Side-chain edits in a minibinder against a clostridial protein

The target was a DUF3870 domain-containing protein from Clostridium.

Target sequence: MRKNKIFISAYSKLPQGISAAEIYVEAAMSLVVDRNTGTIYDMECTLATDIAKEYIKDIVVGRNINQIDDIIQDIKDNYLGTAQRAVIAVLTNCYKRYMLVHVNFDENK

Starting sequence of the 75-residue minibinder: SRRFRERIRDLIDFLREYDSPYSRIFREVLEEDLNNPEAIDRAMRELKRRAPGISDRKLRLFKRLAEVFLNDEYQ

The two are predicted to dock like this:
Amino acid sequence: MRKNKIFISAYSKLPQGISAAEIYVEAAMSLVVDRNTGTIYDMECTLATDIAKEYIKDIVVGRNINQIDDIIQDIKDNYLGTAQRAVIAVLTNCYKRYMLVHVNFDENK
Amino acid sequence: SRRFRERIRDLIDFLREYDSPYSRIFREVLEEDLNNPEAIDRAMRELKRRAPGISDRKLRLFKRLAEVFLNDEYQ
């Protein structure tokens, strides 16, 4: 039985370009999205602080994953934390997986 | 550029995770020449030609997926 709300998760590992030693910022993100419309119902991510998690959740939940450029721009403009690039990367990886669901399986609802 | 070839390789590997007739056509065309700057356009034309039942929506999804892999703004 195919559910309307689907679970998508992704992981990202980005180098931190601040020091001579290679340092990576890792992020994981899980989304609950509407299979057919792309509406994001829920989000969890592995940011270091609860404030950061809630802030990204407030930007993302209620938006449409197909409008990822708008979501990314809001993160760029308003989330000025050190993990910004990791968040954008892991959100983008979730988007890739959402697109793959539609590319390979079902065109119609 | 060298990054172009790497990004095409990444897209090919990604499409292998969920093998389907459409993704197979797209991937096979890309595999013919990883350095071809027209690789995406050629893959889109071959998809239309070899899968005439493919919807415009699905064609746009393949093009969008390629854009996300190749565009510096998503890196």

Every structure and binding effect described here was computed, and however plausible, none was measured.

When E17D and L65K were introduced, the predicted complex was far weaker than that of the parent sequence, meaning the best design so far, here the starting one. E17, in the binder's first helix, had formed a salt bridge with target R97, while L65, in its fourth helix, had rested against target K96 and M99. The mutant could not be placed reliably. Aspartate shortens the reach to R97 and lysine brings a positive charge near K96, so either edit could have been responsible.

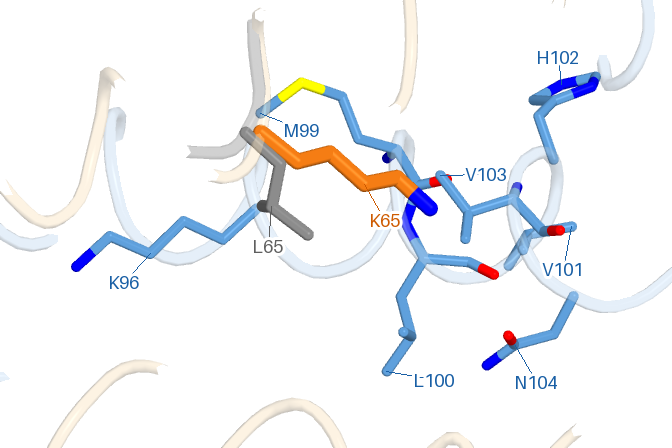
L65K near target K96, M99 and L100, with the mutant laid onto the parent's pose and, as in all close-ups, the old side chain gray, the new one orange and target residues blue. Only one of the repeated predictions is pictured each time, with dashes for its possible hydrogen bonds; a bond that most other predictions lack is treated as absent in the text.

For F14S with S23D, the model indicated essentially unaltered binding. The ring of F14, in the first helix, had covered target K96, R97 and L100, whereas the small serine reached only L100. In the second helix, D23 kept the hydrogen bond that S23 had made to target N104. Binder L65 shifted from target K96 toward L100, perhaps offsetting some of the lost packing. The parent sequence was retained.

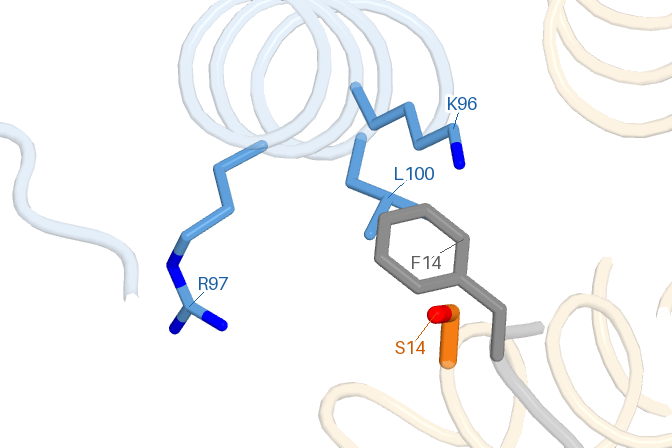
F14S with target K96, R97 and L100.

For the binder carrying L65I and F69V, predicted association was disfavored relative to the parent sequence. Both L65 and F69, a turn apart on the fourth helix, had touched target K96, and the mutant had no dependable binding geometry. The new residues were still hydrophobic, but both branch at the β-carbon, which changes their shape and suits a helix less well. Hydrophobicity alone was apparently not enough.

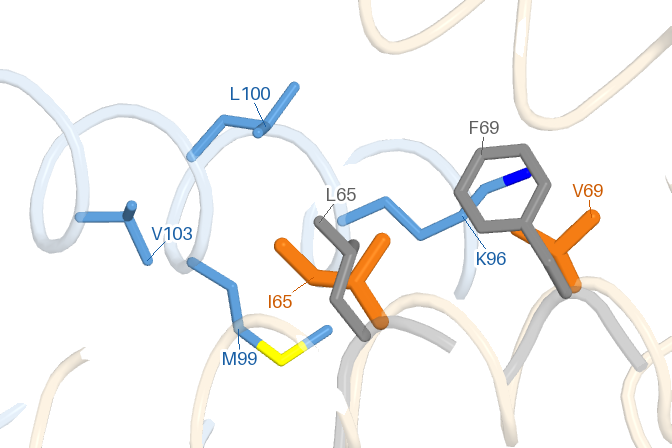
L65I and F69V with target K96, M99, L100 and V103.

The next mutant combined G53S and E73R, and its predicted affinity was raised. Binder position 53, in a loop, made no lasting target contact before or after. In the binder's C-terminal tail, E73 had only grazed target K76, but R73 formed a salt bridge with target D69. Binder K58 also gained a hydrogen bond to the backbone of target F105. Replacing an acid with a base near D69 was the likelier source of the gain, although it was not tested alone. Both edits entered the parent sequence.

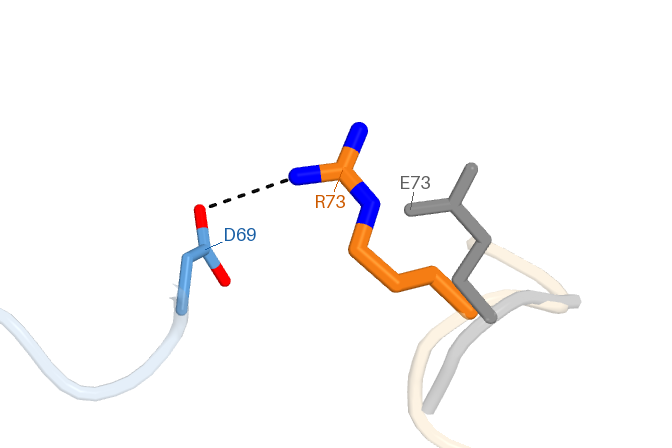
E73R with target D69.

F69L and R73L were evaluated together, and the prediction was strongly unfavorable. Binder F69 had lain against target K96, and R73 had paired with target D69. Leucine offered a smaller surface at the first site and no charge at the second, and no convincing complex emerged. The missing salt bridge was probably not the whole explanation, since the starting design had done without it.

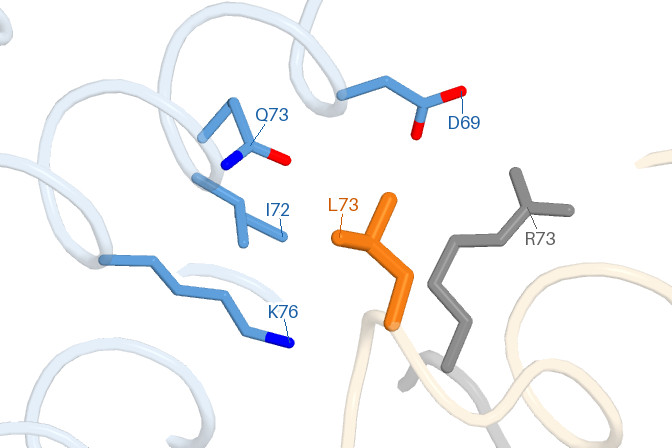
R73L with target D69, I72, Q73 and K76.

When F69Q was introduced alone, the modelled complex was about as tight as before. The glutamine made a hydrogen bond to target K96 in place of the ring's nonpolar contact. Lysine has a hydrocarbon stem and a charged tip, so it can plausibly accommodate either kind of partner, and an aromatic ring was evidently not required here. With no clear gain, the parent sequence kept F69.

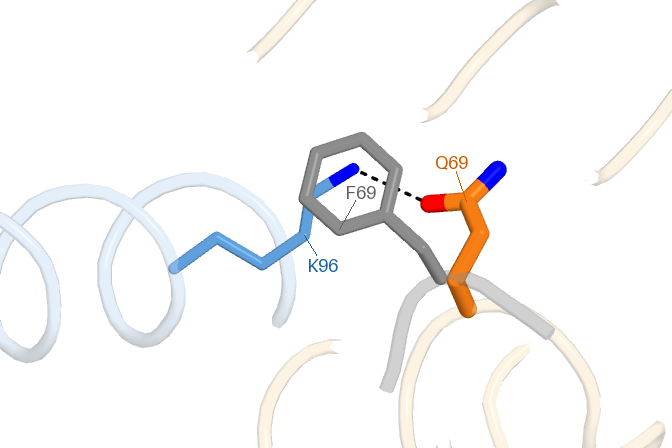
F69Q with target K96.

For E17A with R64L, the model indicated severely impaired binding and gave no trustworthy pose. Alanine removed the binder's salt bridge to target R97. R64, on the fourth helix, had formed a salt bridge with target D69, donated a hydrogen bond to Y95 and laid its stem along Y95 and M99. Leucine could imitate only the stem. Losing charge pairs in separate parts of the interface probably explained the result, but their shares could not be separated.

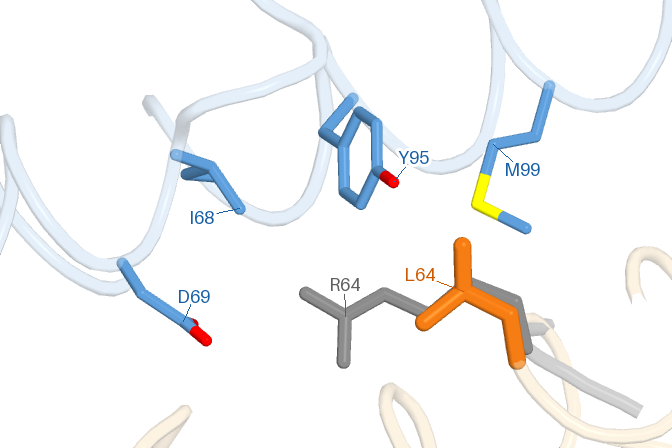
R64L with target I68, D69, Y95 and M99.

For the binder carrying F62K, computed association was less favorable than for the parent sequence. F62, on the fourth helix, had leaned on target V103. The lysine still touched V103 and added a salt bridge to target E107, but binder Y18 and S20 lost their packing against target N104, and binder K58 lost its bond to the F105 backbone. An exposed charge pair may have been poor compensation for a large hydrophobic ring that helped seat its neighbors.

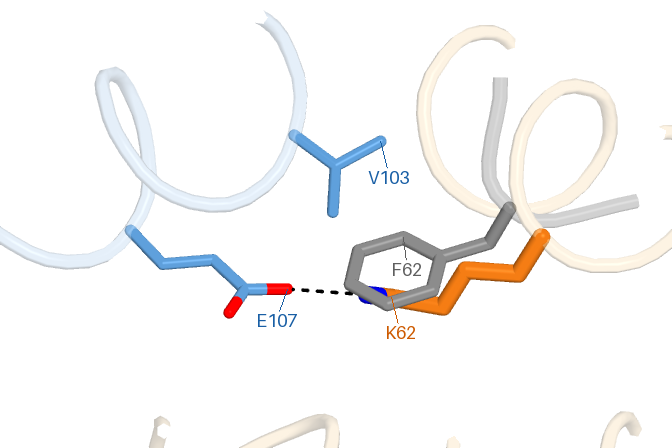
F62K with target V103 and E107.

With V68Q, predicted affinity was lowered. Glutamine at this fourth-helix position touched the same target residues as valine had, Y95, K96 and M99, but put a polar amide on a largely nonpolar surface. Nearby, binder R64 and Y74 both lost their polar links to target D69, while the tail found new contacts with target K76, R85 and I88. This suggested that the tail had been displaced into a less useful arrangement.

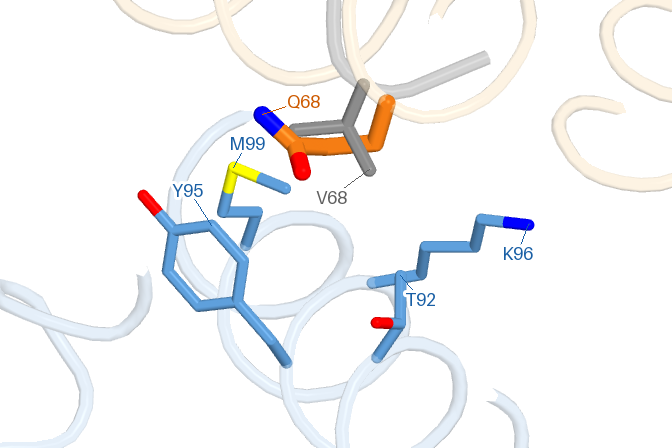
V68Q with target T92, Y95, K96 and M99.

V68I and Y74F were assessed as a pair, and the computed effect was highly unfavorable. The isoleucine stayed against target Y95 and K96 but no longer met M99. In the binder's tail, F74 preserved the contacts of Y74 with target I72 and T92, but without a hydroxyl it lost the hydrogen bond to target D69. Distant binder K58 also let go of target V103 and F105. The missing hydroxyl was a plausible cause, as was an awkward fit of the isoleucine.

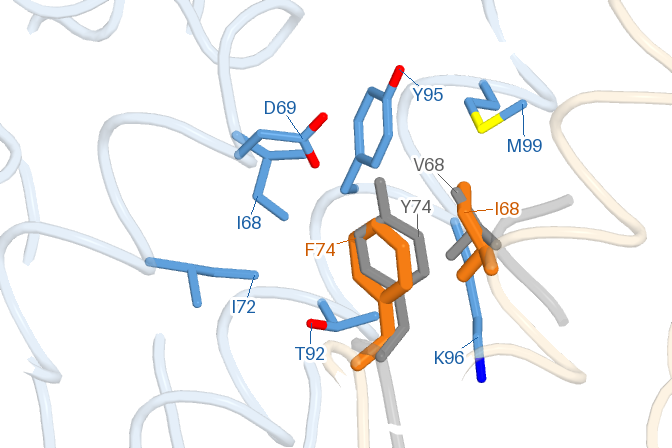
V68I and Y74F with target I68, D69, I72, T92, Y95, K96 and M99.

When K58R was introduced, the predicted complex was tighter. Like the lysine, this arginine near the start of the fourth helix touched target V103 and hydrogen-bonded to the backbone of F105, and it also reached target D106 to form a salt bridge. Its longer side chain and broad guanidinium group probably suited the carbonyls and acids at the end of the target helix. Although binder Y18 lost a backbone hydrogen bond to target N104, R58 was carried forward.

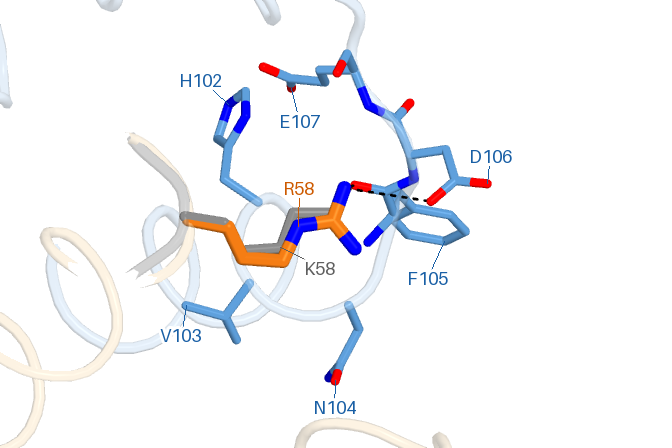
K58R with target residues H102 through E107.

For L61A with V68L, the model indicated improved binding. The small A61 remained in contact with target H102, and L68 sat against target Y95 and K96, though not M99. The clearest gain was at unedited binder R57, a turn before position 61, which now hydrogen-bonded to target H102 and to the backbone of N36. Trimming L61 may have made room for it, and leucine favors a helix more than valine does. Neither edit was isolated, and both joined the parent sequence.

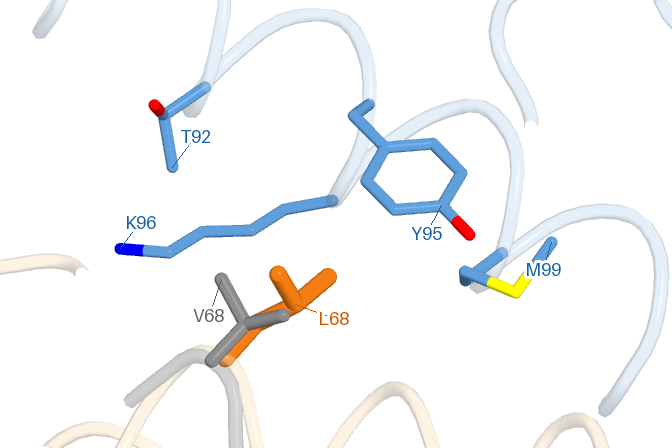
V68L with target T92, Y95, K96 and M99.

For the binder carrying R57H and L68Y, predicted association was strongly disfavored. R57 had linked target N36, H102 and E107, the last through a salt bridge, whereas the shorter, mostly neutral histidine merely touched E107. The tyrosine left target K96 for target I68 and hydrogen-bonded to D69, while binder R64 lost its salt bridge to that same aspartate. The bulky ring may thus have displaced a better partner, compounding the losses at position 57.

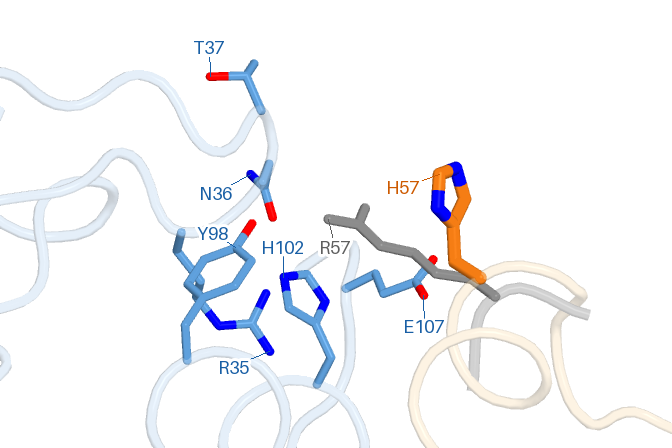
R57H with target R35, N36, T37, Y98, H102 and E107.

Another mutant paired F14Y with S20I, and its predicted affinity fell sharply. Y14 hydrogen-bonded to the backbone of target K96 but lost the contacts of F14 with R97 and L100. S20, in the loop after the binder's first helix, had hydrogen-bonded to target N104, whereas isoleucine could not and lay against L100 and V103 instead. The bond from binder S23 to N104 and the salt bridge from binder E17 to R97 also disappeared, suggesting that this whole side of the binder had been pushed out of position.

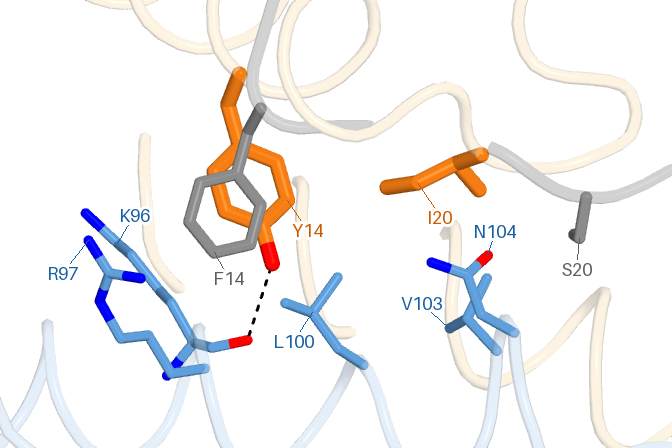
F14Y and S20I with target K96, R97, L100, V103 and N104.

The reversion R58K was evaluated, and the prediction was unfavorable. In the current parent sequence, R58 touched target V103 and hydrogen-bonded to its backbone. Lysine kept the packing but bonded to the backbones of target H102 and F105, and binder R64 lost its salt bridge to target D69. The local contacts did not readily explain the difference, but arginine had now been preferred to lysine in two backgrounds.

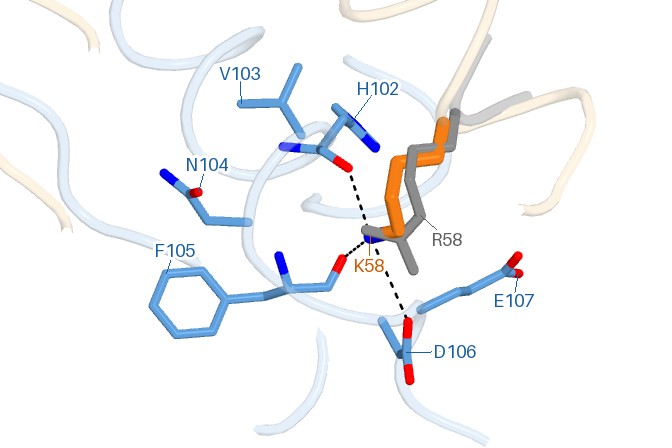
R58K with target residues H102 through E107.

When L65V was introduced, the modelled complex was much weaker. Binder L65 had spanned target K96 and M99, but the shorter valine reached only M99. Binder A61 gained contact with target V103 and R57 lost its packing against target N36, hinting that the helix had shifted. This single edit suggested that the length and shape of leucine mattered, consistent with the poor showing of the mutants containing lysine or isoleucine here.

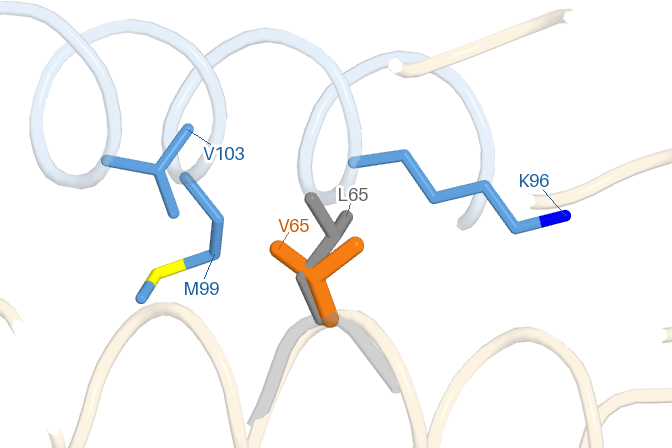
L65V with target K96, M99 and V103.

For R57L, the model indicated impaired binding. Leucine still touched target E107, but it could supply neither the arginine's salt bridge to that residue nor its hydrogen bonds to target H102 and the N36 backbone. No other contacts changed, so the loss could reasonably be traced to the charged, hydrogen-bonding end of binder R57.

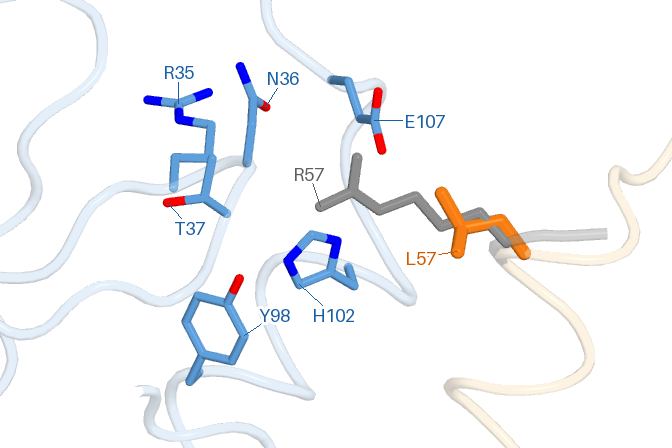
R57L with target R35, N36, T37, Y98, H102 and E107.

For the binder carrying F14Y and E17Q, predicted association was on par with the parent sequence, which was retained. Y14 lay against target K96 and L100 and hydrogen-bonded to the backbone of R97. Q17 replaced the salt bridge to target R97 with a hydrogen bond and also touched L100. A charge at binder position 17 thus seemed dispensable in this setting. The tolerance of Y14 also pointed toward S20I as the main problem in the earlier pair.

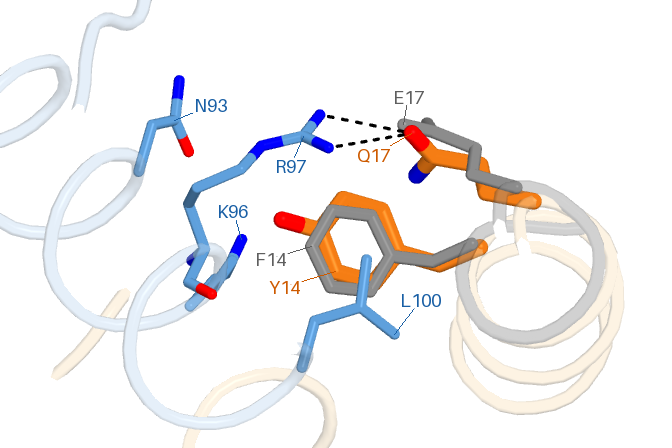
F14Y and E17Q with target N93, K96, R97 and L100.

The best design overall carried G53S, K58R, L61A, V68L and E73R. Its interface was modelled with confidence, and it was predicted to bind far better than the starting design.

Final sequence: SRRFRERIRDLIDFLREYDSPYSRIFREVLEEDLNNPEAIDRAMRELKRRAPSISDRRLRAFKRLAELFLNDRYQ

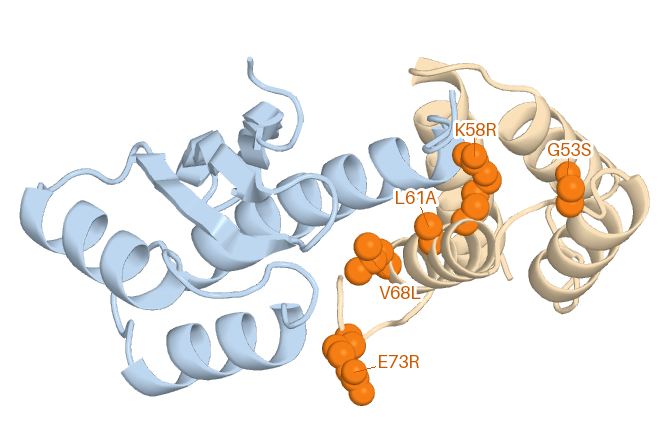
The final complex, with the target pale blue, the binder pale orange and side chains that differ from the start shown as orange spheres.

Taken together, the predictions favored a binder that laid a hydrophobic helical face along target Y95, K96, M99 and V103. Leucine at binder position 65 and phenylalanine at 62 were preferred to the alternatives tried, and leucine at 68 did well in company with alanine at 61. Valine at 65, lysine at 62 and glutamine at 68 were each disfavored on their own, and isoleucine or tyrosine at 68 appeared only in much poorer mutants.

At the ends of that face, the predictions favored arginines. Binder R57 and R58 engaged target N36, H102, E107 and the backbone around V103, while binder R64 and R73, aided by the hydroxyl of Y74, surrounded target D69. Alongside, small polar residues at binder positions 20 and 23 served target N104, and positions 14, 17 and 69 allowed some variation. The changes to avoid were those that stripped polar partners from target D69, N104 or E107, or that bought a new contact at the expense of established ones nearby.